Student: The target is Atl1, the alkylated DNA nucleotide flippase from Actinomycetes.

Target sequence: MPPHDSHPGEYAERVLDVVERIPAGRVMAYGDIAEYLGEGGPRQVGAVMSAWGGGTPWWRVIRADGTPPPGHETRARERWAAEATPLRPGGHRVDMRAARWDGRPPEQTARGGRGDLVN

Starting nanobody (VHH): QVQLQESGGGLVQPGGSLRLSCAASGDSISNYAAGWYRQSPGKQRELVATIRVSGKTTHVYSVKGRFTISRENAKNAWYLQMNSLKPEDTGVYYCHAYQGIDDESWGQGTQVTVSS

Tutor: The structures are all computed, so every effect on binding is a prediction rather than a measurement.

Student: Numbering straight along each chain, the first variant is R52N/T58K/H59V, in the binder's CDR2. R52 forms salt bridges with the target's E13 and D17 and lies against L16. T58 grazes target residues L117 to N119, and H59 shares a backbone hydrogen bond with V118. What happens?

Tutor: The modelled interaction gets weaker, and no reliable pose emerges. Losing arginine's charge beside an acidic helix is a plausible cause, but these simultaneous changes can't be judged separately.

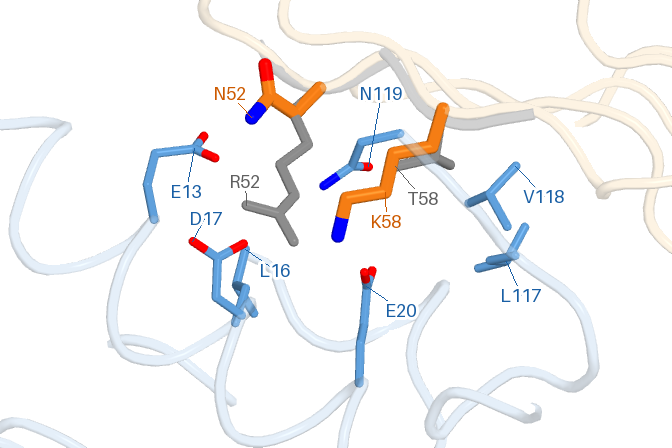
T58K and R52N overlaid on the earlier pose near E13, D17, E20 and L117 to N119, with old side chains gray, new ones orange and target residues blue. The close-ups each come from a single predicted structure, whose polar contacts are dashed; the text goes by what most predictions agree on, which may be fewer bonds.

Student: What about S28T, in CDR1? The serine has no lasting contact with the target.

Tutor: That is predicted to be neutral. Threonine makes no steady contact either, which probably explains it. Elsewhere, the binder's E104 gains a salt bridge with the target's R75, and its K64 stops resting on N119. We keep the starting design.

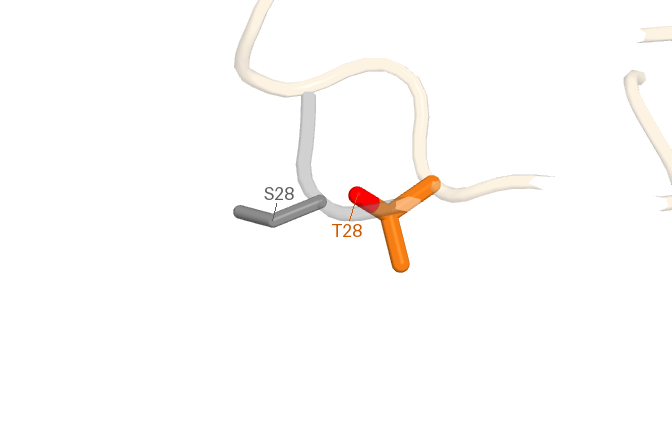
S28T, with no target residue near enough to show.

Student: Next is K56R/Y98W/I101P. K56, in CDR2, pairs with the target's D17. In CDR3, Y98 lies on the target's G54 and G55, and I101 against its W58 and H72.

Tutor: The combination is predicted to be deleterious, and the binder's placement becomes uncertain. Proline restricts the backbone and removes an amide hydrogen, so it might distort CDR3, but this variant doesn't isolate any change.

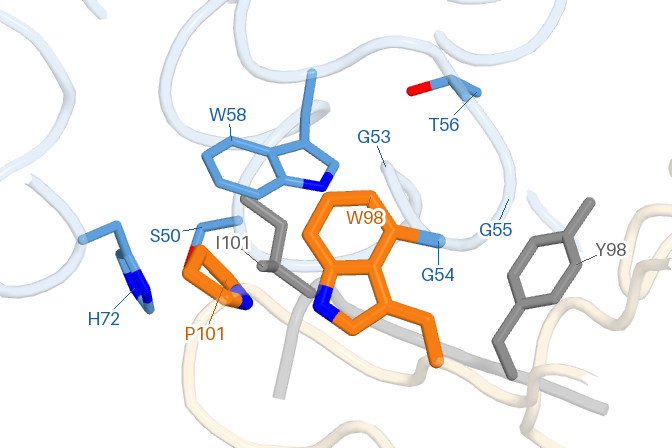
I101P and Y98W near the target's G53 to G55, W58 and H72.

Student: And K56L/T57Q/Y98L? That replaces the lysine paired with the target's D17, a CDR2 threonine that brushes N119, and the tyrosine over the target's glycines.

Tutor: The modelled interaction weakens, with no dependable pose to inspect. The binder gives up both a positive charge and a flat ring, and either loss could matter.

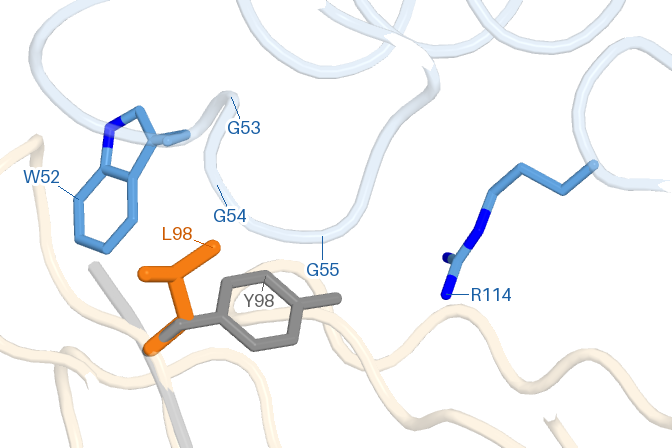
Y98L overlaid on the earlier pose, near the target's W52, G53 to G55 and R114.

Student: How does R52H do alone? It replaces the arginine that reaches the target's E13, L16 and D17.

Tutor: It is predicted to be deleterious and yields no convincing pose. Histidine is shorter and mostly uncharged at neutral pH, so it probably can't maintain those salt bridges.

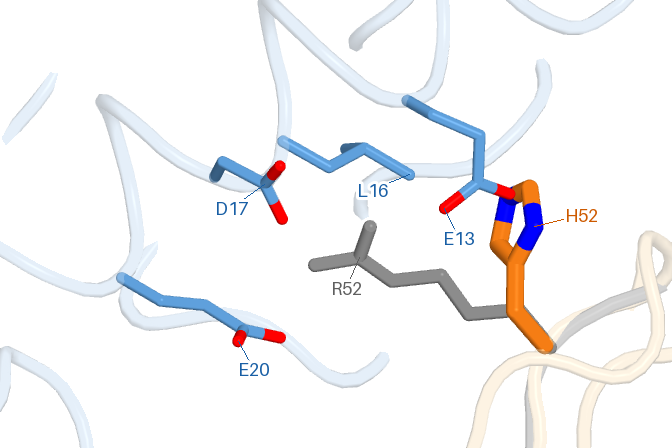
R52H overlaid on the earlier pose, facing the target's E13, L16, D17 and E20.

Student: Then K56Y, which puts a ring where lysine pairs with the target's D17?

Tutor: Here the modelled interaction gets weaker, and the pose is unresolved. Tyrosine can't form that salt bridge, which may be the cost. The earlier arginine kept the charge, but came with other changes, so we can't tell whether charge is enough.

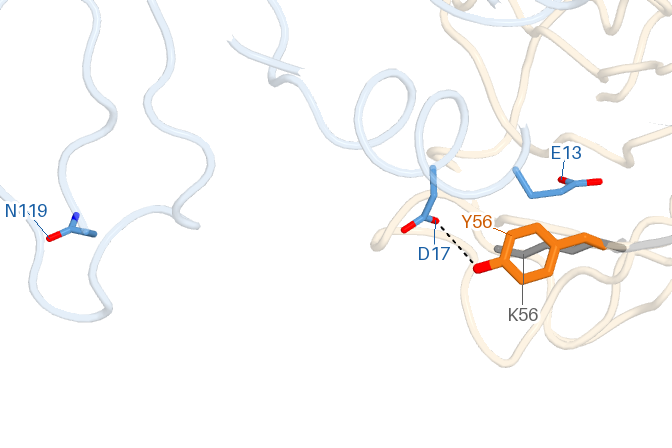
K56Y near the target's E13, D17 and N119.

Student: What does I101G do? The isoleucine sits against the target's W58 and H72.

Tutor: The prediction is that it is deleterious, and no clear binding arrangement appears. Glycine removes the nonpolar side chain touching those rings, and may loosen CDR3 as well.

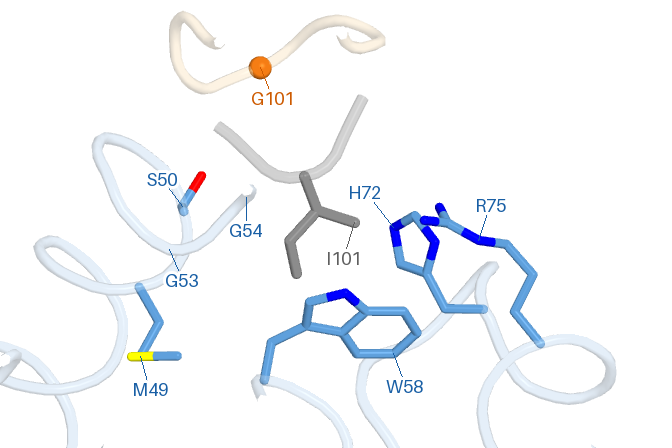
I101G overlaid on the earlier pose, near the target's M49, W58, H72 and R75.

Student: Next door is G100L. This CDR3 glycine makes a backbone hydrogen bond with the backbone of the target's A51.

Tutor: With leucine, the modelled interaction is weaker and the pose unreliable. Leucine could in principle make the same bond, so the likelier problem is room for its side chain, or a backbone shape that suits glycine.

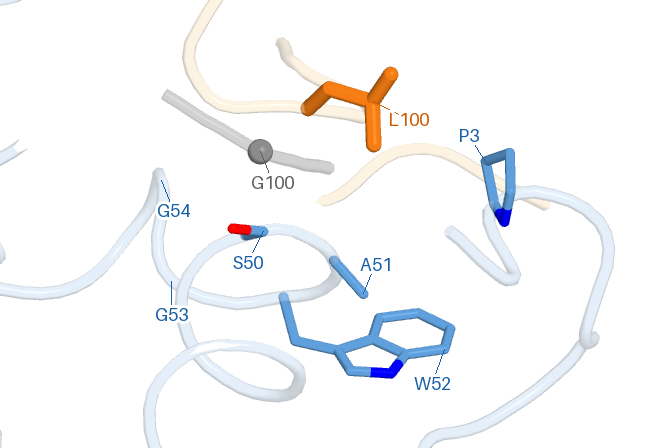
G100L beside the target's S50 to G54 and P3.

Student: Suppose I101S puts a small polar side chain where isoleucine meets the target's W58 and H72?

Tutor: Serine is predicted to be deleterious too, again without a trustworthy pose. It is less flexible than glycine, so the shared problem seems to be the missing hydrophobic bulk.

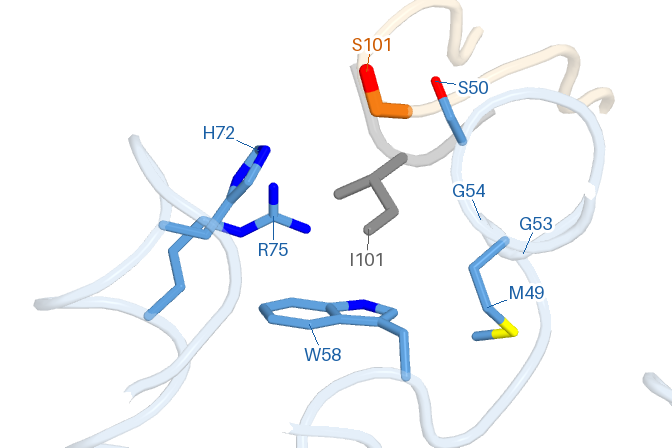
I101S overlaid on the earlier pose, near the target's M49, W58, H72 and R75.

Student: What about Y98R, replacing the ring that lies on the target's G54 and G55?

Tutor: The modelled interaction becomes weaker, and the binder finds no well-defined position. Glycines leave the backbone exposed, and a flexible, charged side chain probably covers it less well than an aromatic ring.

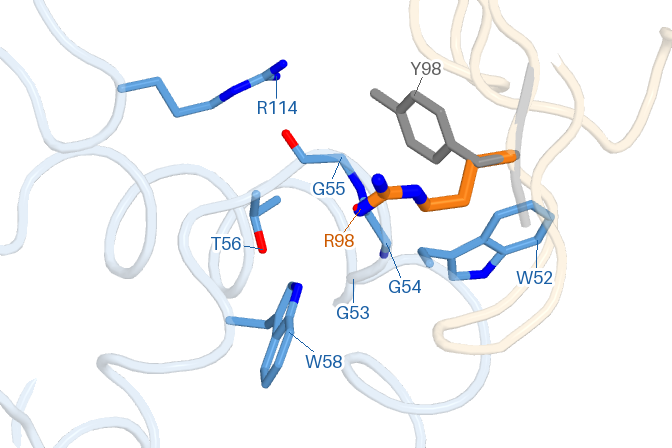
Y98R overlaid on the earlier pose, near the target's W52, G53 to G55 and R114.

Student: And Y98W by itself, at that same contact with the target's G54 and G55?

Tutor: The modelled interaction gets much stronger, making this the best design so far. Tryptophan lies on the same glycines, and its broader face likely covers them better. The binder's Q99 gains a backbone hydrogen bond with the target's G53. As with S28T, its E104 pairs with R75 and its K64 slips off N119, while its S54 also loses packing against E13. The setback with K56R/Y98W/I101P therefore probably came from the accompanying changes.

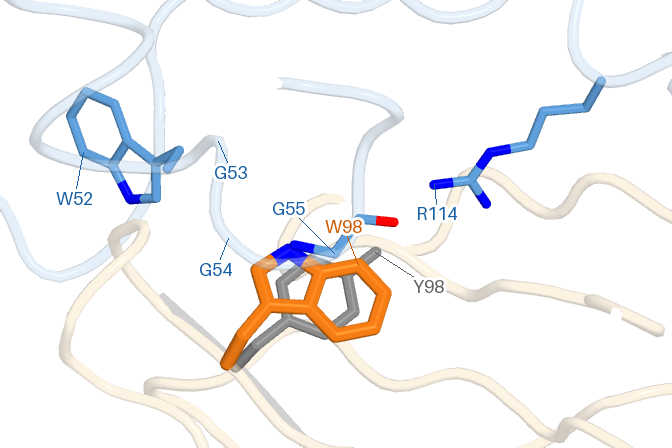
Y98W beside the target's W52, G53 to G55 and R114.

Student: With W98 kept, what does R52N do? The arginine now has salt bridges to the target's E13, D17 and E20, and still touches L16.

Tutor: It is predicted to be strongly deleterious, leaving no credible pose. Asparagine is short and neutral, so it presumably can't engage that acidic face of the helix. This change alone might account for the very first variant's result.

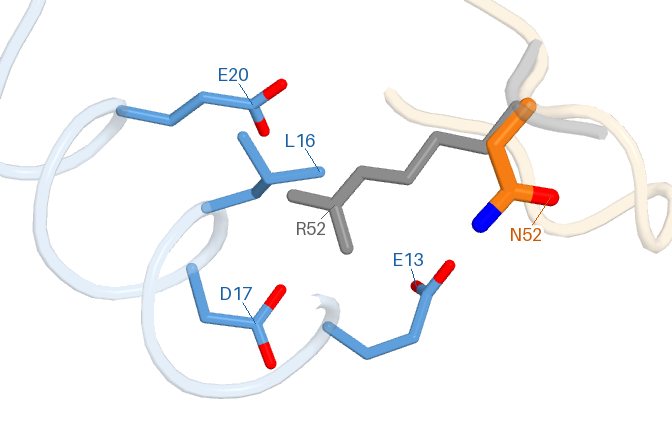
R52N overlaid on the earlier pose, opposite the target's E13, L16, D17 and E20.

Student: I101T keeps a branched side chain where isoleucine contacts the target's W58 and H72. How does it fare?

Tutor: The modelled interaction is far weaker than in the best design so far, and the pose is uncertain. Threonine is smaller and more polar. Taken with glycine and serine, it suggests that this site needs nonpolar volume and that branching isn't enough.

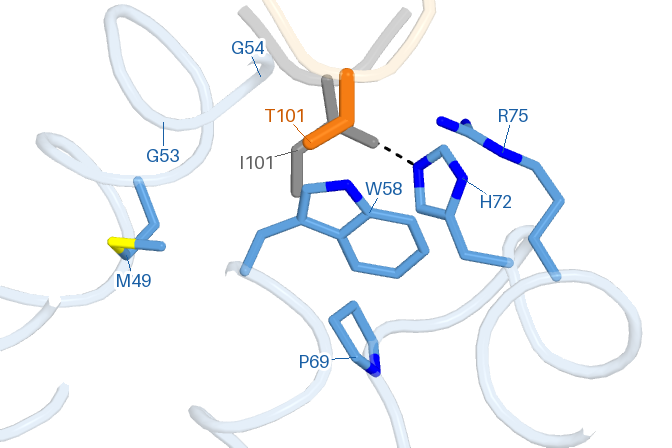
I101T near the target's M49, W58, P69 and H72.

Student: Next comes Q99F, in CDR3. The glutamine's backbone hydrogen-bonds to the backbone of the target's G53 and G54.

Tutor: Phenylalanine is predicted to be highly deleterious, and the complex has no settled pose. Since those bonds don't involve the side chain, the contacts don't explain the result. The ring may disturb the loop's shape.

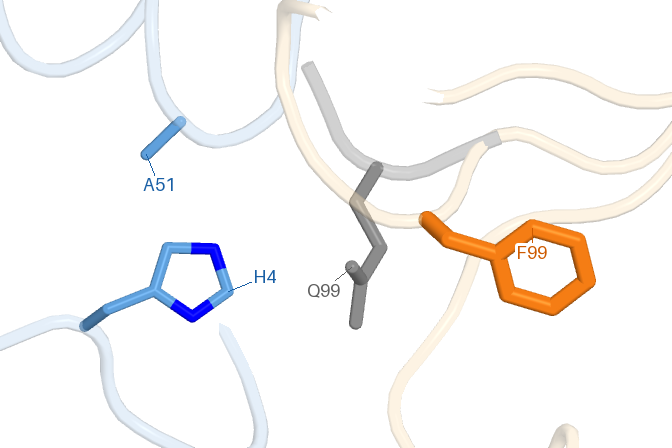
Q99F overlaid on the earlier pose, near the target's H4 and A51.

Student: And T50G, in CDR2? That threonine only skims the target's R114.

Tutor: The modelled interaction weakens sharply, with no reliable placement. So faint a contact hardly accounts for that. Threonine suits beta strands and glycine doesn't, so T50 may be supporting the binder's own structure.

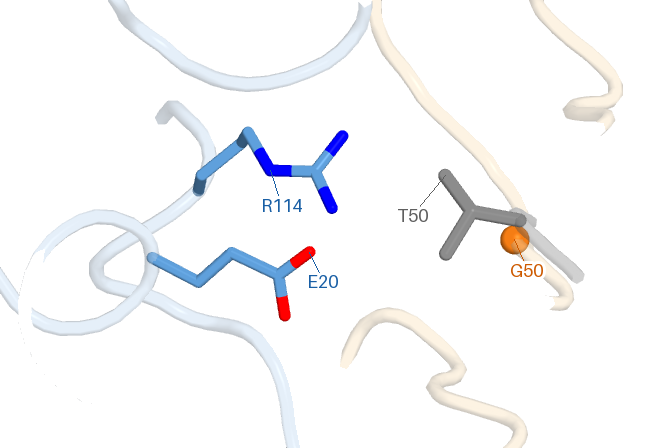
T50G near the target's E20 and R114.

Student: What about R52D, reversing the charge that pairs with the target's E13, D17 and E20?

Tutor: That is predicted to be severely deleterious, and no firm pose results. Aspartate gives up the salt bridges and would probably be repelled by the target's carboxylates.

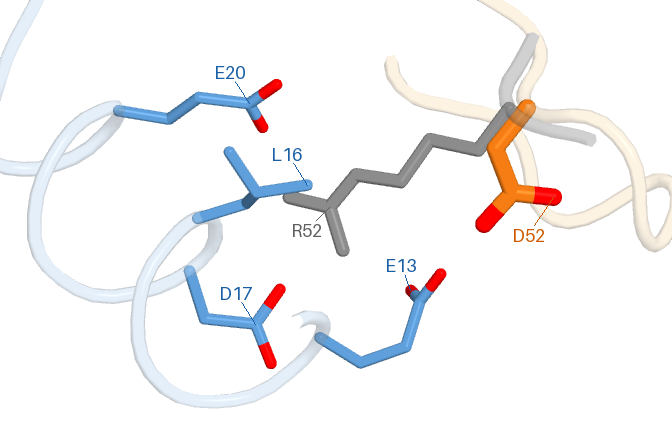
R52D overlaid on the earlier pose, facing the target's E13, L16, D17 and E20.

Student: Now T58K alone. In the best design so far, this threonine rests against the target's L117.

Tutor: The modelled interaction gets stronger, and K58 is carried forward with W98. Lysine forms salt bridges with the target's D17 and E20 while lying along L117 and V118, and the binder's V60 gains contact with G115. It seems to suit both surfaces, with a carbon chain for the target's nonpolar tail residues and a charged tip for the acidic helix. Its presence in the first variant hid that promise.

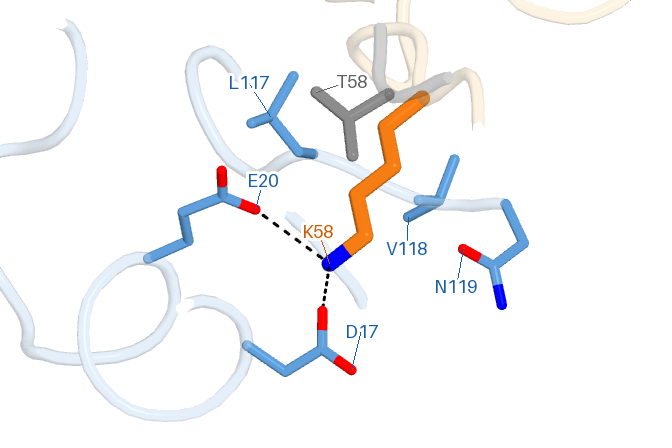
T58K among the target's D17, E20, L117, V118 and N119.

Student: Then V53P/D102G/E104D. V53, in CDR2, touches the target's H7, P8 and W52, and has a backbone hydrogen bond to H7. In CDR3, D102 grazes the target's H72 and R75, and E104 pairs with R75.

Tutor: Together they are predicted to be beneficial, giving a new best design so far. P53 keeps the packing but not the hydrogen bond, G102 remains marginal, and D104 retains the salt bridge. Elsewhere, the binder's R52 now also packs against E13, its W98 hydrogen-bonds to the backbone of the target's W52, and its I101 reaches M49. The loops may be seating more snugly, though no single change can take the credit.

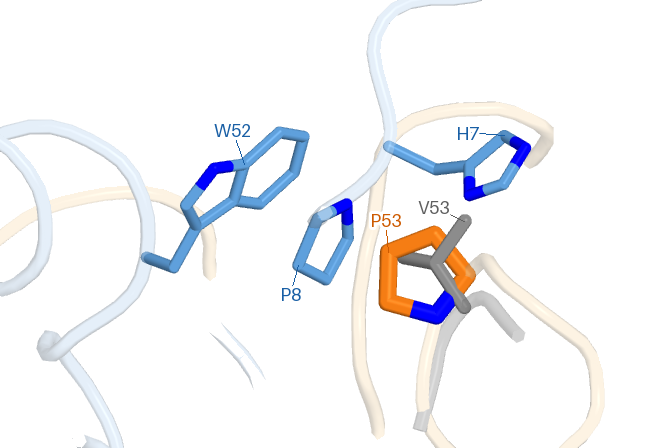
V53P against the target's H7, P8 and W52.

Student: What does R52M do on that design? Methionine is long but uncharged, and the arginine lies against the target's E13 and L16 while pairing with E13, D17 and E20.

Tutor: The modelled interaction gets much weaker. Methionine makes only glancing contact with the target's P8, E13 and L16. The binder's K58 loses its salt bridge to E20, its V60 leaves G115 and its I101 leaves M49, although its L47 gains contact with R114 and I101 with G53. Length without charge apparently can't hold this part of the interface in place.

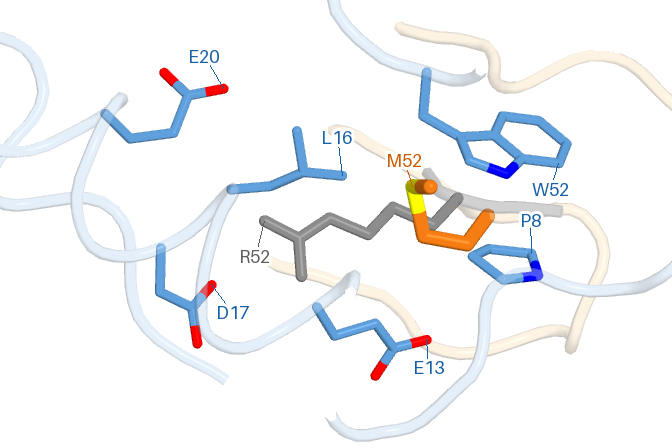
R52M near the target's P8, E13, L16, D17, E20 and W52.

Student: Which design comes out best overall?

Tutor: The one carrying V53P/T58K/Y98W/D102G/E104D. Its modelled interaction is much stronger than the starting design's, and its interface is predicted with confidence.

Final sequence: QVQLQESGGGLVQPGGSLRLSCAASGDSISNYAAGWYRQSPGKQRELVATIRPSGKTKHVYSVKGRFTISRENAKNAWYLQMNSLKPEDTGVYYCHAWQGIGDDSWGQGTQVTVSS

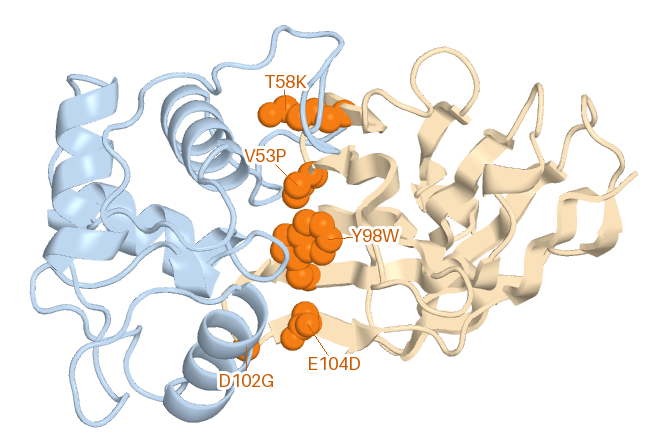
The whole final complex, with the target pale blue, the binder pale orange and side chains that differ from the start as orange spheres.

Student: So what does this target want from a binder?

Tutor: The predictions favor long, positive side chains facing the target's acidic helix at E13, D17 and E20. The binder's R52 is central, and K58 adds salt bridges while also touching L117 and V118. The binder's H59, V60 and K64 hold that same target tail.

In CDR3, they favor a broad aromatic ring at 98, with tryptophan the best of those tried against the target's G54 and G55. Q99 and G100 supply backbone hydrogen bonds, and I101 provides hydrophobic bulk against the target's M49, W58 and H72. The binder's P53, against the target's H7, P8 and W52, and its D104, paired with R75, also fit, though they were only tried together with G102.

They argue against neutral or acidic residues at binder position 52, arginine at 98, small or polar residues at 101, and bulky hydrophobic replacements at 99 or 100. They also favor leaving the binder's T50 and K56 alone, even though neither is among the final design's main contacts.